Side-chain substitutions in a minibinder against arsenate reductase

The target was arsenate reductase from a Gammaproteobacteria bacterium.

Target sequence: MKEIIIYHNPRCSKSRQTLELLTKKGYSPKIINYLDSVLSYRDIENLIIILKIKPRELLRKSELEYKENNLDNNKLTDKEIINYMVKIPKLIERPIVVYGDKAIIGRPPENIYKLL

Starting binder sequence: NRERERESEDFQARVMVQLLREHKAKFEGAEASRALREKAMGYIRDAEAEGDRVWLRAARRAYAEVRAE

Co-folded model of the target and the binder:
Amino acid sequence: MKEIIIYHNPRCSKSRQTLELLTKKGYSPKIINYLDSVLSYRDIENLIIILKIKPRELLRKSELEYKENNLDNNKLTDKEIINYMVKIPKLIERPIVVYGDKAIIGRPPENIYKLL
Amino acid sequence: NRERERESEDFQARVMVQLLREHKAKFEGAEASRALREKAMGYIRDAEAEGDRVWLRAARRAYAEVRAE
């Protein structure tokens, strides 16, 4: 059986709901608290590739740090956007669930059914 | 359903114990106790702000368990 990984924020209700739903469906996901464990540039780049999104789509626009760093700037490159998420993990949308070569964002938590 | 809530609380508490233990383990002595308290109180305050009573009870139980170790 392929490994399931959840990039988890315990302070986020959608993250908690997603984790509980995975467990109720019989999975035992590896839990990565990405705010406490550093994600590298490569890690974030790989997540974006698997998610099949643009780097900007992974940014949380509601964060104070989004506004403070003027991330609305459309001249920012994909590399610059990923580097901001390396420096400021709070900017990363969550939870992210990876199953083999597929991934989803658990918003809503029921998106995990797209992996199954 | 109260049984479903109890099961959810138990599950969330077990996850929280794991996360609190992992955080505490990064520090030593008095620093570890401070780090544990600050992290756990952060979770508790967030649960209070959300009004999530199941998660609040889970966070309080988890803090008590790890603190007693």

All structures and binding outcomes described here are predictions, with no affinity measurements behind them.

The first design carried Y43->K, in the binder's second helix, and was inferior to the starting binder by the score. The tyrosine had rested against P10 and R11 in a loop of the target. With lysine, the complex could not be modelled with confidence, so no new contacts could be assigned. Trading a broad ring for a flexible, positive chain beside an arginine probably made for a poor match.

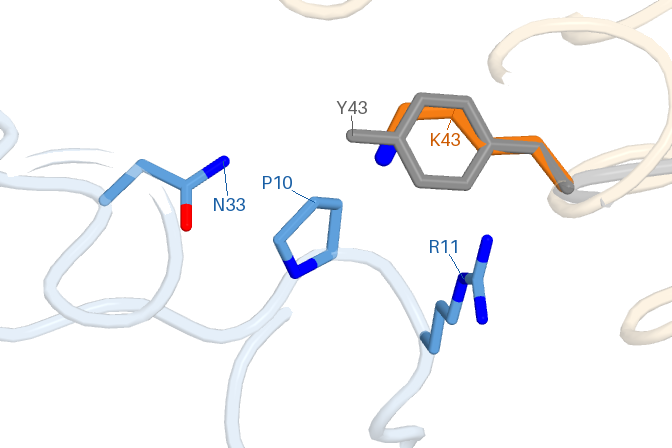
Y43->K overlaid on the starting pose near target P10, R11 and N33, with the old side chain in gray, the new one in orange and target residues in blue. In every panel, a dashed line is a polar contact in that particular model; the text counts only contacts that most of the models share.

With H23->Y, in the first helix, predicted affinity increased greatly. The histidine had only grazed target D36, whereas the tyrosine lay against it. The larger ring presumably reached across a gap that histidine had left open. This design became the running best.

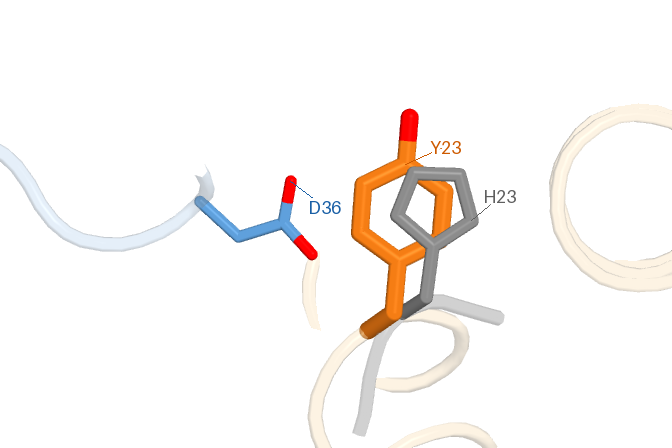
H23->Y beside target D36.

Computed binding went down with D52->E, in the loop following the binder's second helix. Glutamate still formed a salt bridge to target R16, as aspartate had, but the nearby binder residue E50 lost its own bridge to that arginine. The extra methylene may have disturbed the arrangement around R16 even though the charge was conserved. Aspartate was retained.

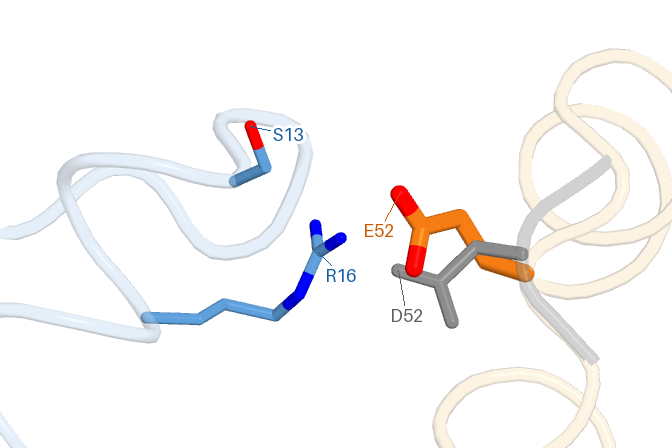
D52->E with target S13 and R16.

Y43->A was expected to reduce affinity sharply. In the running best, the tyrosine covered target P10 and R11 and also made a hydrogen bond to target N33. Alanine kept only a contact with R11. A methyl group can neither span a proline ring nor form a hydrogen bond, which probably explained the size of the loss.

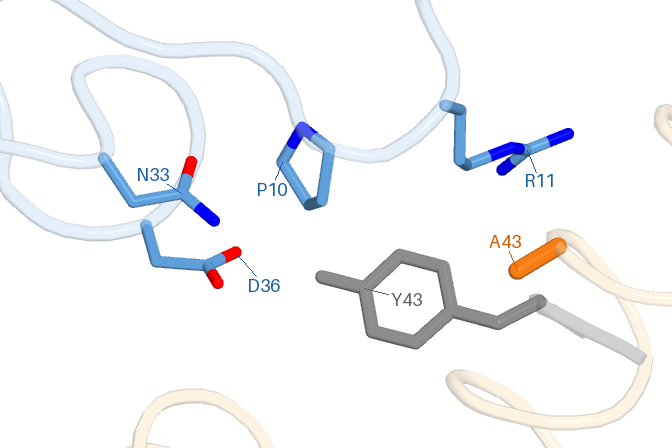
Y43->A among target P10, R11, N33 and D36.

The design with D52->Y was far inferior by the score. The salt bridge to target R16 gave way to packing between the ring and the arginine. Aromatic rings often pair well with guanidinium groups, but here that seemed a poor exchange for a compact negative charge.

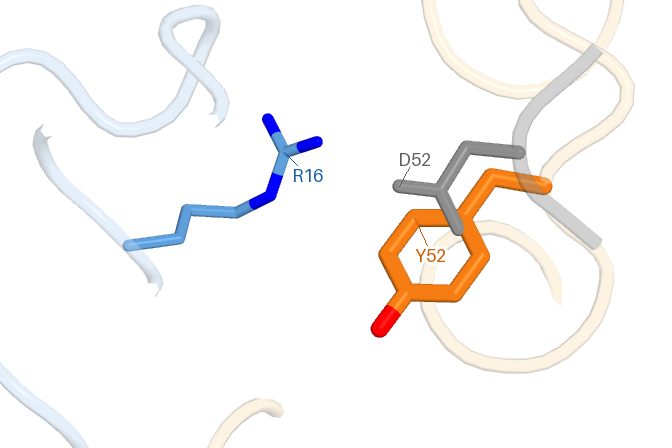
D52->Y next to target R16.

Y23->F/Y43->R brought a large decrease in predicted affinity. Binder Y23 had lain against target D36, and Y43 had engaged target P10, R11 and N33. The variant gave no reliable pose in which to follow either site. An arginine beside target R11 was a plausible liability, in keeping with the lysine result, but its effect could not be separated from the loss of the hydroxyl at position 23.

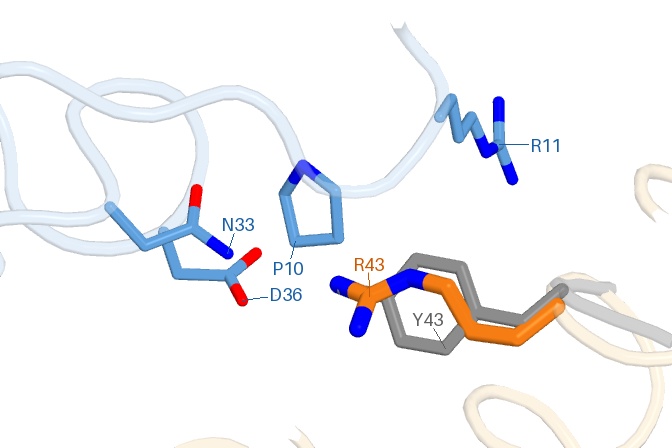
Y43->R with target P10, R11, N33 and D36.

Under K26->E, toward the end of the first helix, computed binding went down steeply. The lysine had donated a hydrogen bond to the backbone of target D36, while the glutamate made only a glancing contact with that residue. The substitution both removed a donor and brought a negative charge toward an aspartate, and this design alone could not show which mattered more.

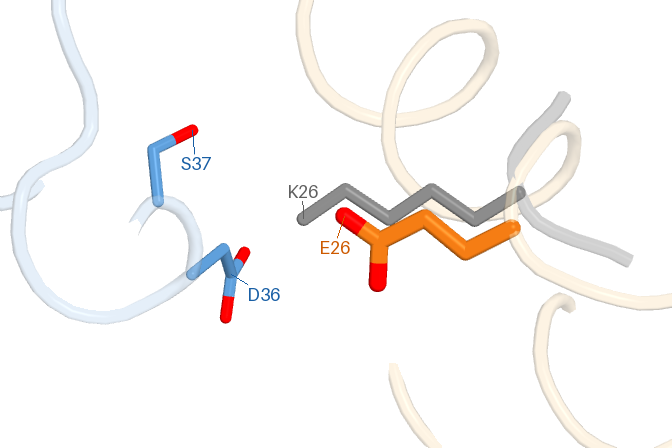
K26->E near target D36 and S37.

S8->R, early in the first helix, was expected to reduce affinity substantially. The serine's hydrogen bond to target E20 became a salt bridge, and binder Q12 gained a hydrogen bond to the same glutamate. These apparently favorable contacts did not explain the result. One possibility was that fixing a long, flexible side chain in place cost more than the ion pair returned.

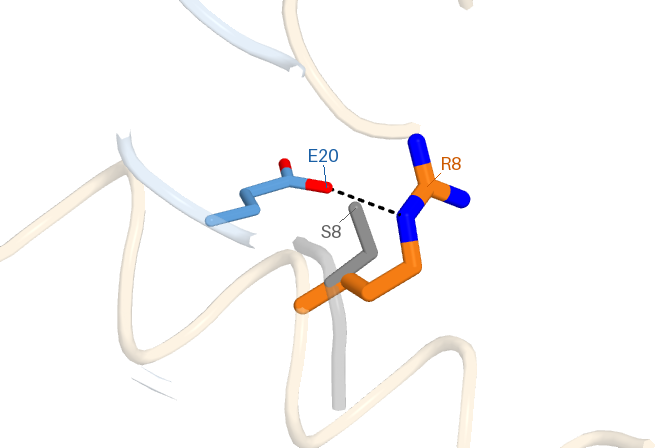
S8->R beside target E20.

Predicted affinity increased with G42->S, in the second helix. The glycine had scarcely met target R11, whereas the serine formed a hydrogen bond to it. A small hydroxyl-bearing side chain could offer the arginine a partner without crowding it, and replacing glycine may also have steadied the helix. The design, now carrying Y23 and S42, became the running best.

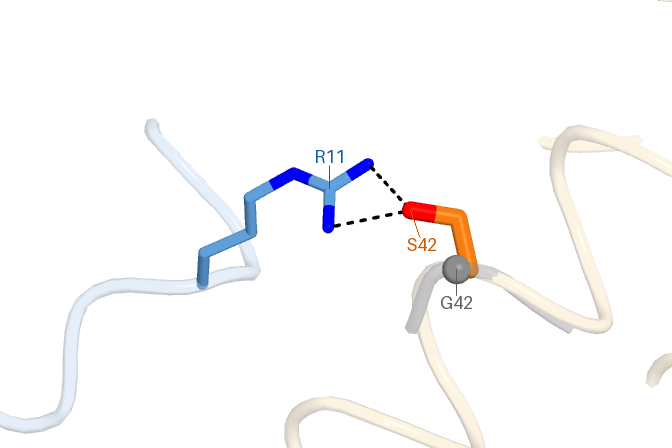
G42->S next to target R11.

A35->R/A59->L, in the second and third helices respectively, was superior by the score. Neither position made a lasting contact with the target before or after, and elsewhere binder L19 lost its packing against target P10. The interface therefore offered no explanation for the gain. An effect on the binder's own fold was conceivable, although neither substitution could be credited individually. Both were carried forward in the new running best.

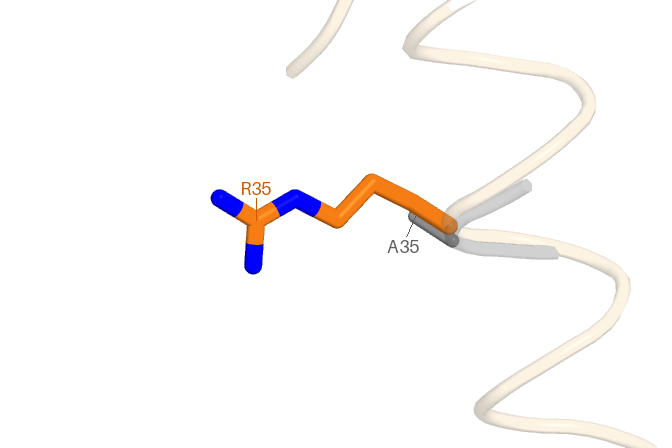
A35->R, with no target residue near enough to be drawn.

Q12->D, in the first helix, left computed binding about level. The glutamine had only brushed target R16 and E20. Aspartate packed against R16 and formed a salt bridge with it, but also sat close to the like charge of E20. Elsewhere, binder E50 lost its bridge to R16, a backbone hydrogen bond between binder S42 and target R11 disappeared, and binder K39 was no longer close to the positive charge of R11. The gains and losses appeared to cancel, and the substitution was not adopted.

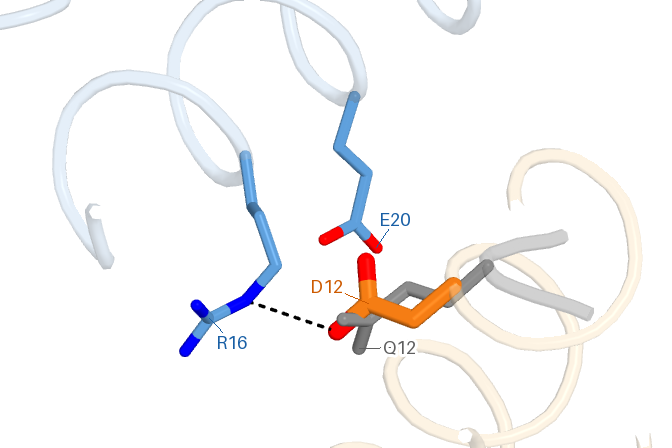
Q12->D with target R16 and E20.

The design bearing S42->Y was inferior to the running best by the score. Serine had engaged target R11 through both side-chain and backbone hydrogen bonding. Tyrosine still hydrogen-bonded to the arginine and added packing, and the like-charge approach of binder K39 to R11 was relieved, but the backbone bond was lost. Since that bond had also vanished with Q12->D at no net cost, the explanation may have lain more broadly in how a bulky ring fitted beside R11.

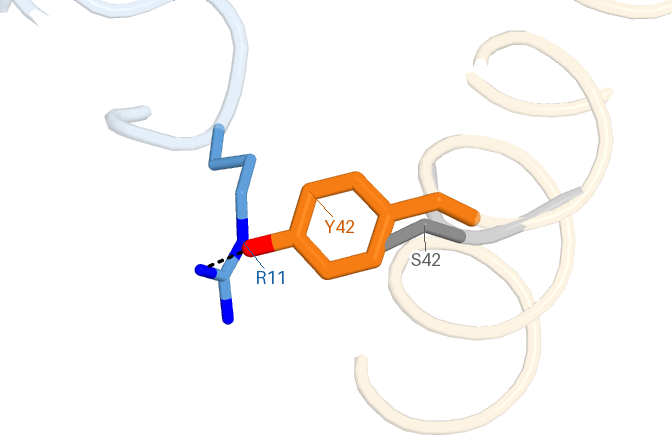
S42->Y beside target R11.

Predicted affinity was essentially unchanged by E50->D, at the end of the second helix. The glutamate had formed a salt bridge with target R16, and the shorter aspartate kept no consistent contact with the target. This bridge thus seemed dispensable, perhaps because binder D52 already paired with the arginine. Its loss was accordingly unlikely to be the whole reason for the earlier D52->E result. The running best kept E50.

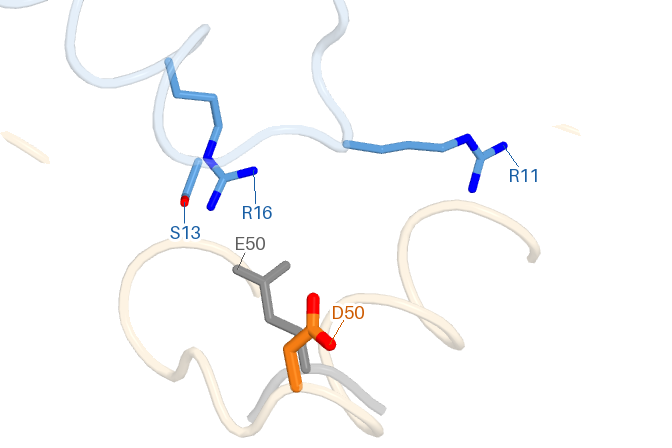
E50->D near target R11, S13 and R16.

Computed binding went down markedly with D52->W. In place of the aspartate's salt bridge, the tryptophan made only marginal contact with target R16, and the bridge from binder E50 was lost as well. As with tyrosine, a large neutral ring appeared unable to do the work of a short acid in this loop.

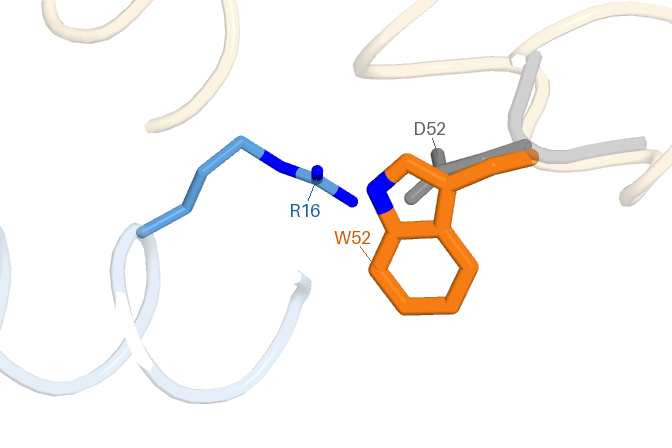
D52->W next to target R16.

F11->W/D52->N was expected to reduce affinity. In the first helix, tryptophan packed against the same target residues as phenylalanine had, namely L19, E20 and T23. In the loop, asparagine lost the salt bridge and hardly reached target R16. Because asparagine is close to aspartate in size and shape, the missing charge was the likelier cause, but the tryptophan was never tested alone and may have contributed.

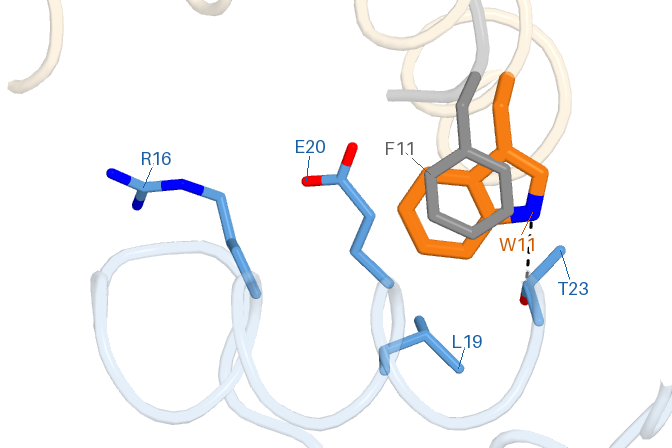
F11->W with target R16, L19, E20 and T23.

V15->I, also in the first helix, was on a par with the running best by the score. Both side chains packed against target L19 and I31. This hydrophobic patch seemed to have room for an additional carbon atom without rewarding it, and valine stayed.

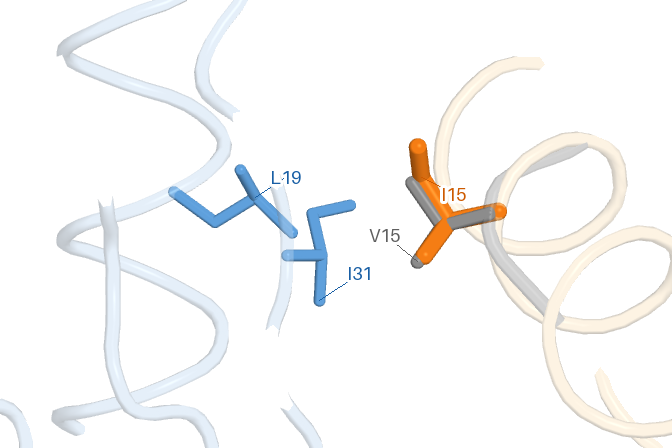
V15->I against target L19 and I31.

For Q18->R/S42->L, predicted affinity decreased. Position 18, in the first helix, remained on the fringe of target I31 as either glutamine or arginine. Leucine at 42 packed against target R11 but gave up the serine's hydrogen bonding, while binder K39 no longer lay close to that arginine. Replacing a small polar partner with a larger hydrocarbon was a reasonable explanation, consistent with the preference for serine over tyrosine, though the pairing left each substitution's share uncertain.

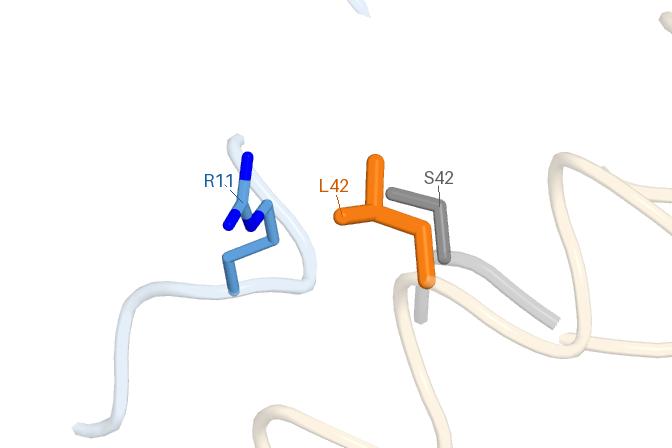
S42->L beside target R11.

K26->W was expected to leave affinity much as it was. The lysine's hydrogen bond to the backbone of target D36 disappeared, and the tryptophan found no stable contact of its own. Since the bond could be lost here at little cost, the large penalty for K26->E was more probably due to placing a negative charge near D36. Lysine remained in the running best.

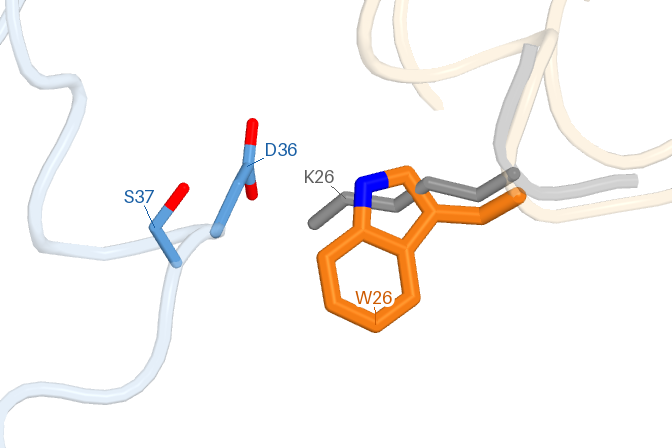
K26->W near target D36 and S37.

The design with S42->L/Y43->F was much inferior by the score. Leucine again replaced hydrogen bonding to target R11 with packing. Phenylalanine preserved the contacts with target P10 and R11 but lacked the hydroxyl that had bonded to target N33. Binder L19 regained its contact with P10, and the like-charge approach of binder K39 to R11 was relieved, evidently without making up the difference. The drop exceeded that of the other design containing L42, hinting that the tyrosine hydroxyl mattered, although Y43->F was not examined by itself.

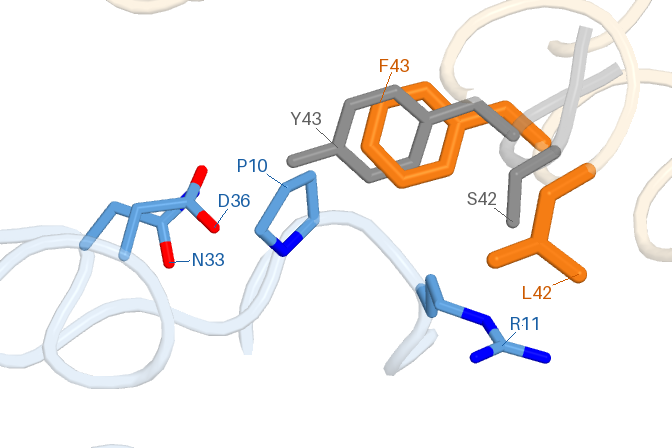
S42->L/Y43->F with target P10, R11, N33 and D36.

The best design overall carried H23->Y/A35->R/G42->S/A59->L. It was far superior to the starting binder by the score, and its interface was predicted with confidence.

Final binder sequence: NRERERESEDFQARVMVQLLREYKAKFEGAEASRRLREKAMSYIRDAEAEGDRVWLRALRRAYAEVRAE

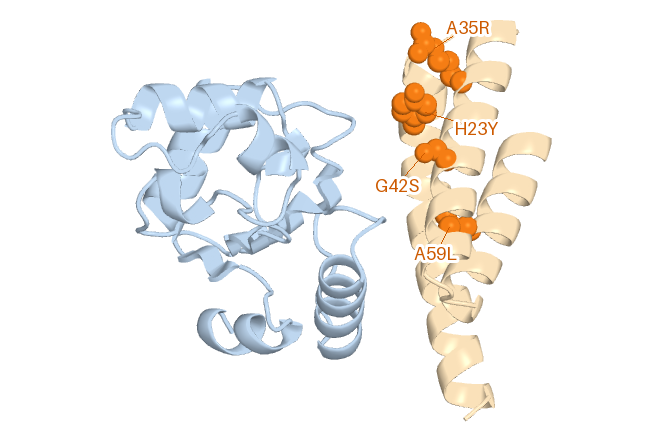
The whole final complex, with the target in pale blue, the binder in pale orange and the side chains that differ from the start as orange spheres.

Taken together, the predictions favored a binder that met the target's P10 and R11 with a combination of rings and well-placed polar groups. Tyrosine at binder position 43 covered both residues and reached target N33, and every design that replaced it had lower computed binding. Next to it, position 42 did best with a small hydrogen-bonding serine, ahead of glycine and the designs with bulkier residues. Binder M16 and W55 also packed on P10, and binder D46 formed a salt bridge with R11, though these positions were not varied.

At target R16, the predictions favored a short acid, aspartate, at binder position 52, while the bridge from position 50 was optional. Near target D36 they favored tyrosine over histidine at position 23, with binder K39 supplying a salt bridge and position 26 accepting lysine or tryptophan. Along the first helix, S8 suited target E20, F11 lay over target L19, E20 and T23, and either valine or isoleucine at 15 served against target L19 and I31. The pair R35 and L59 was favored for reasons not visible at the interface.

The choices to avoid, on these predictions, were a positive or very small residue at 43, bulk at 42, a longer or neutral side chain at 52, glutamate at 26 and arginine at 8. An added salt bridge or packing contact did not by itself ensure higher predicted affinity, and the size of a side chain appeared to matter alongside its charge.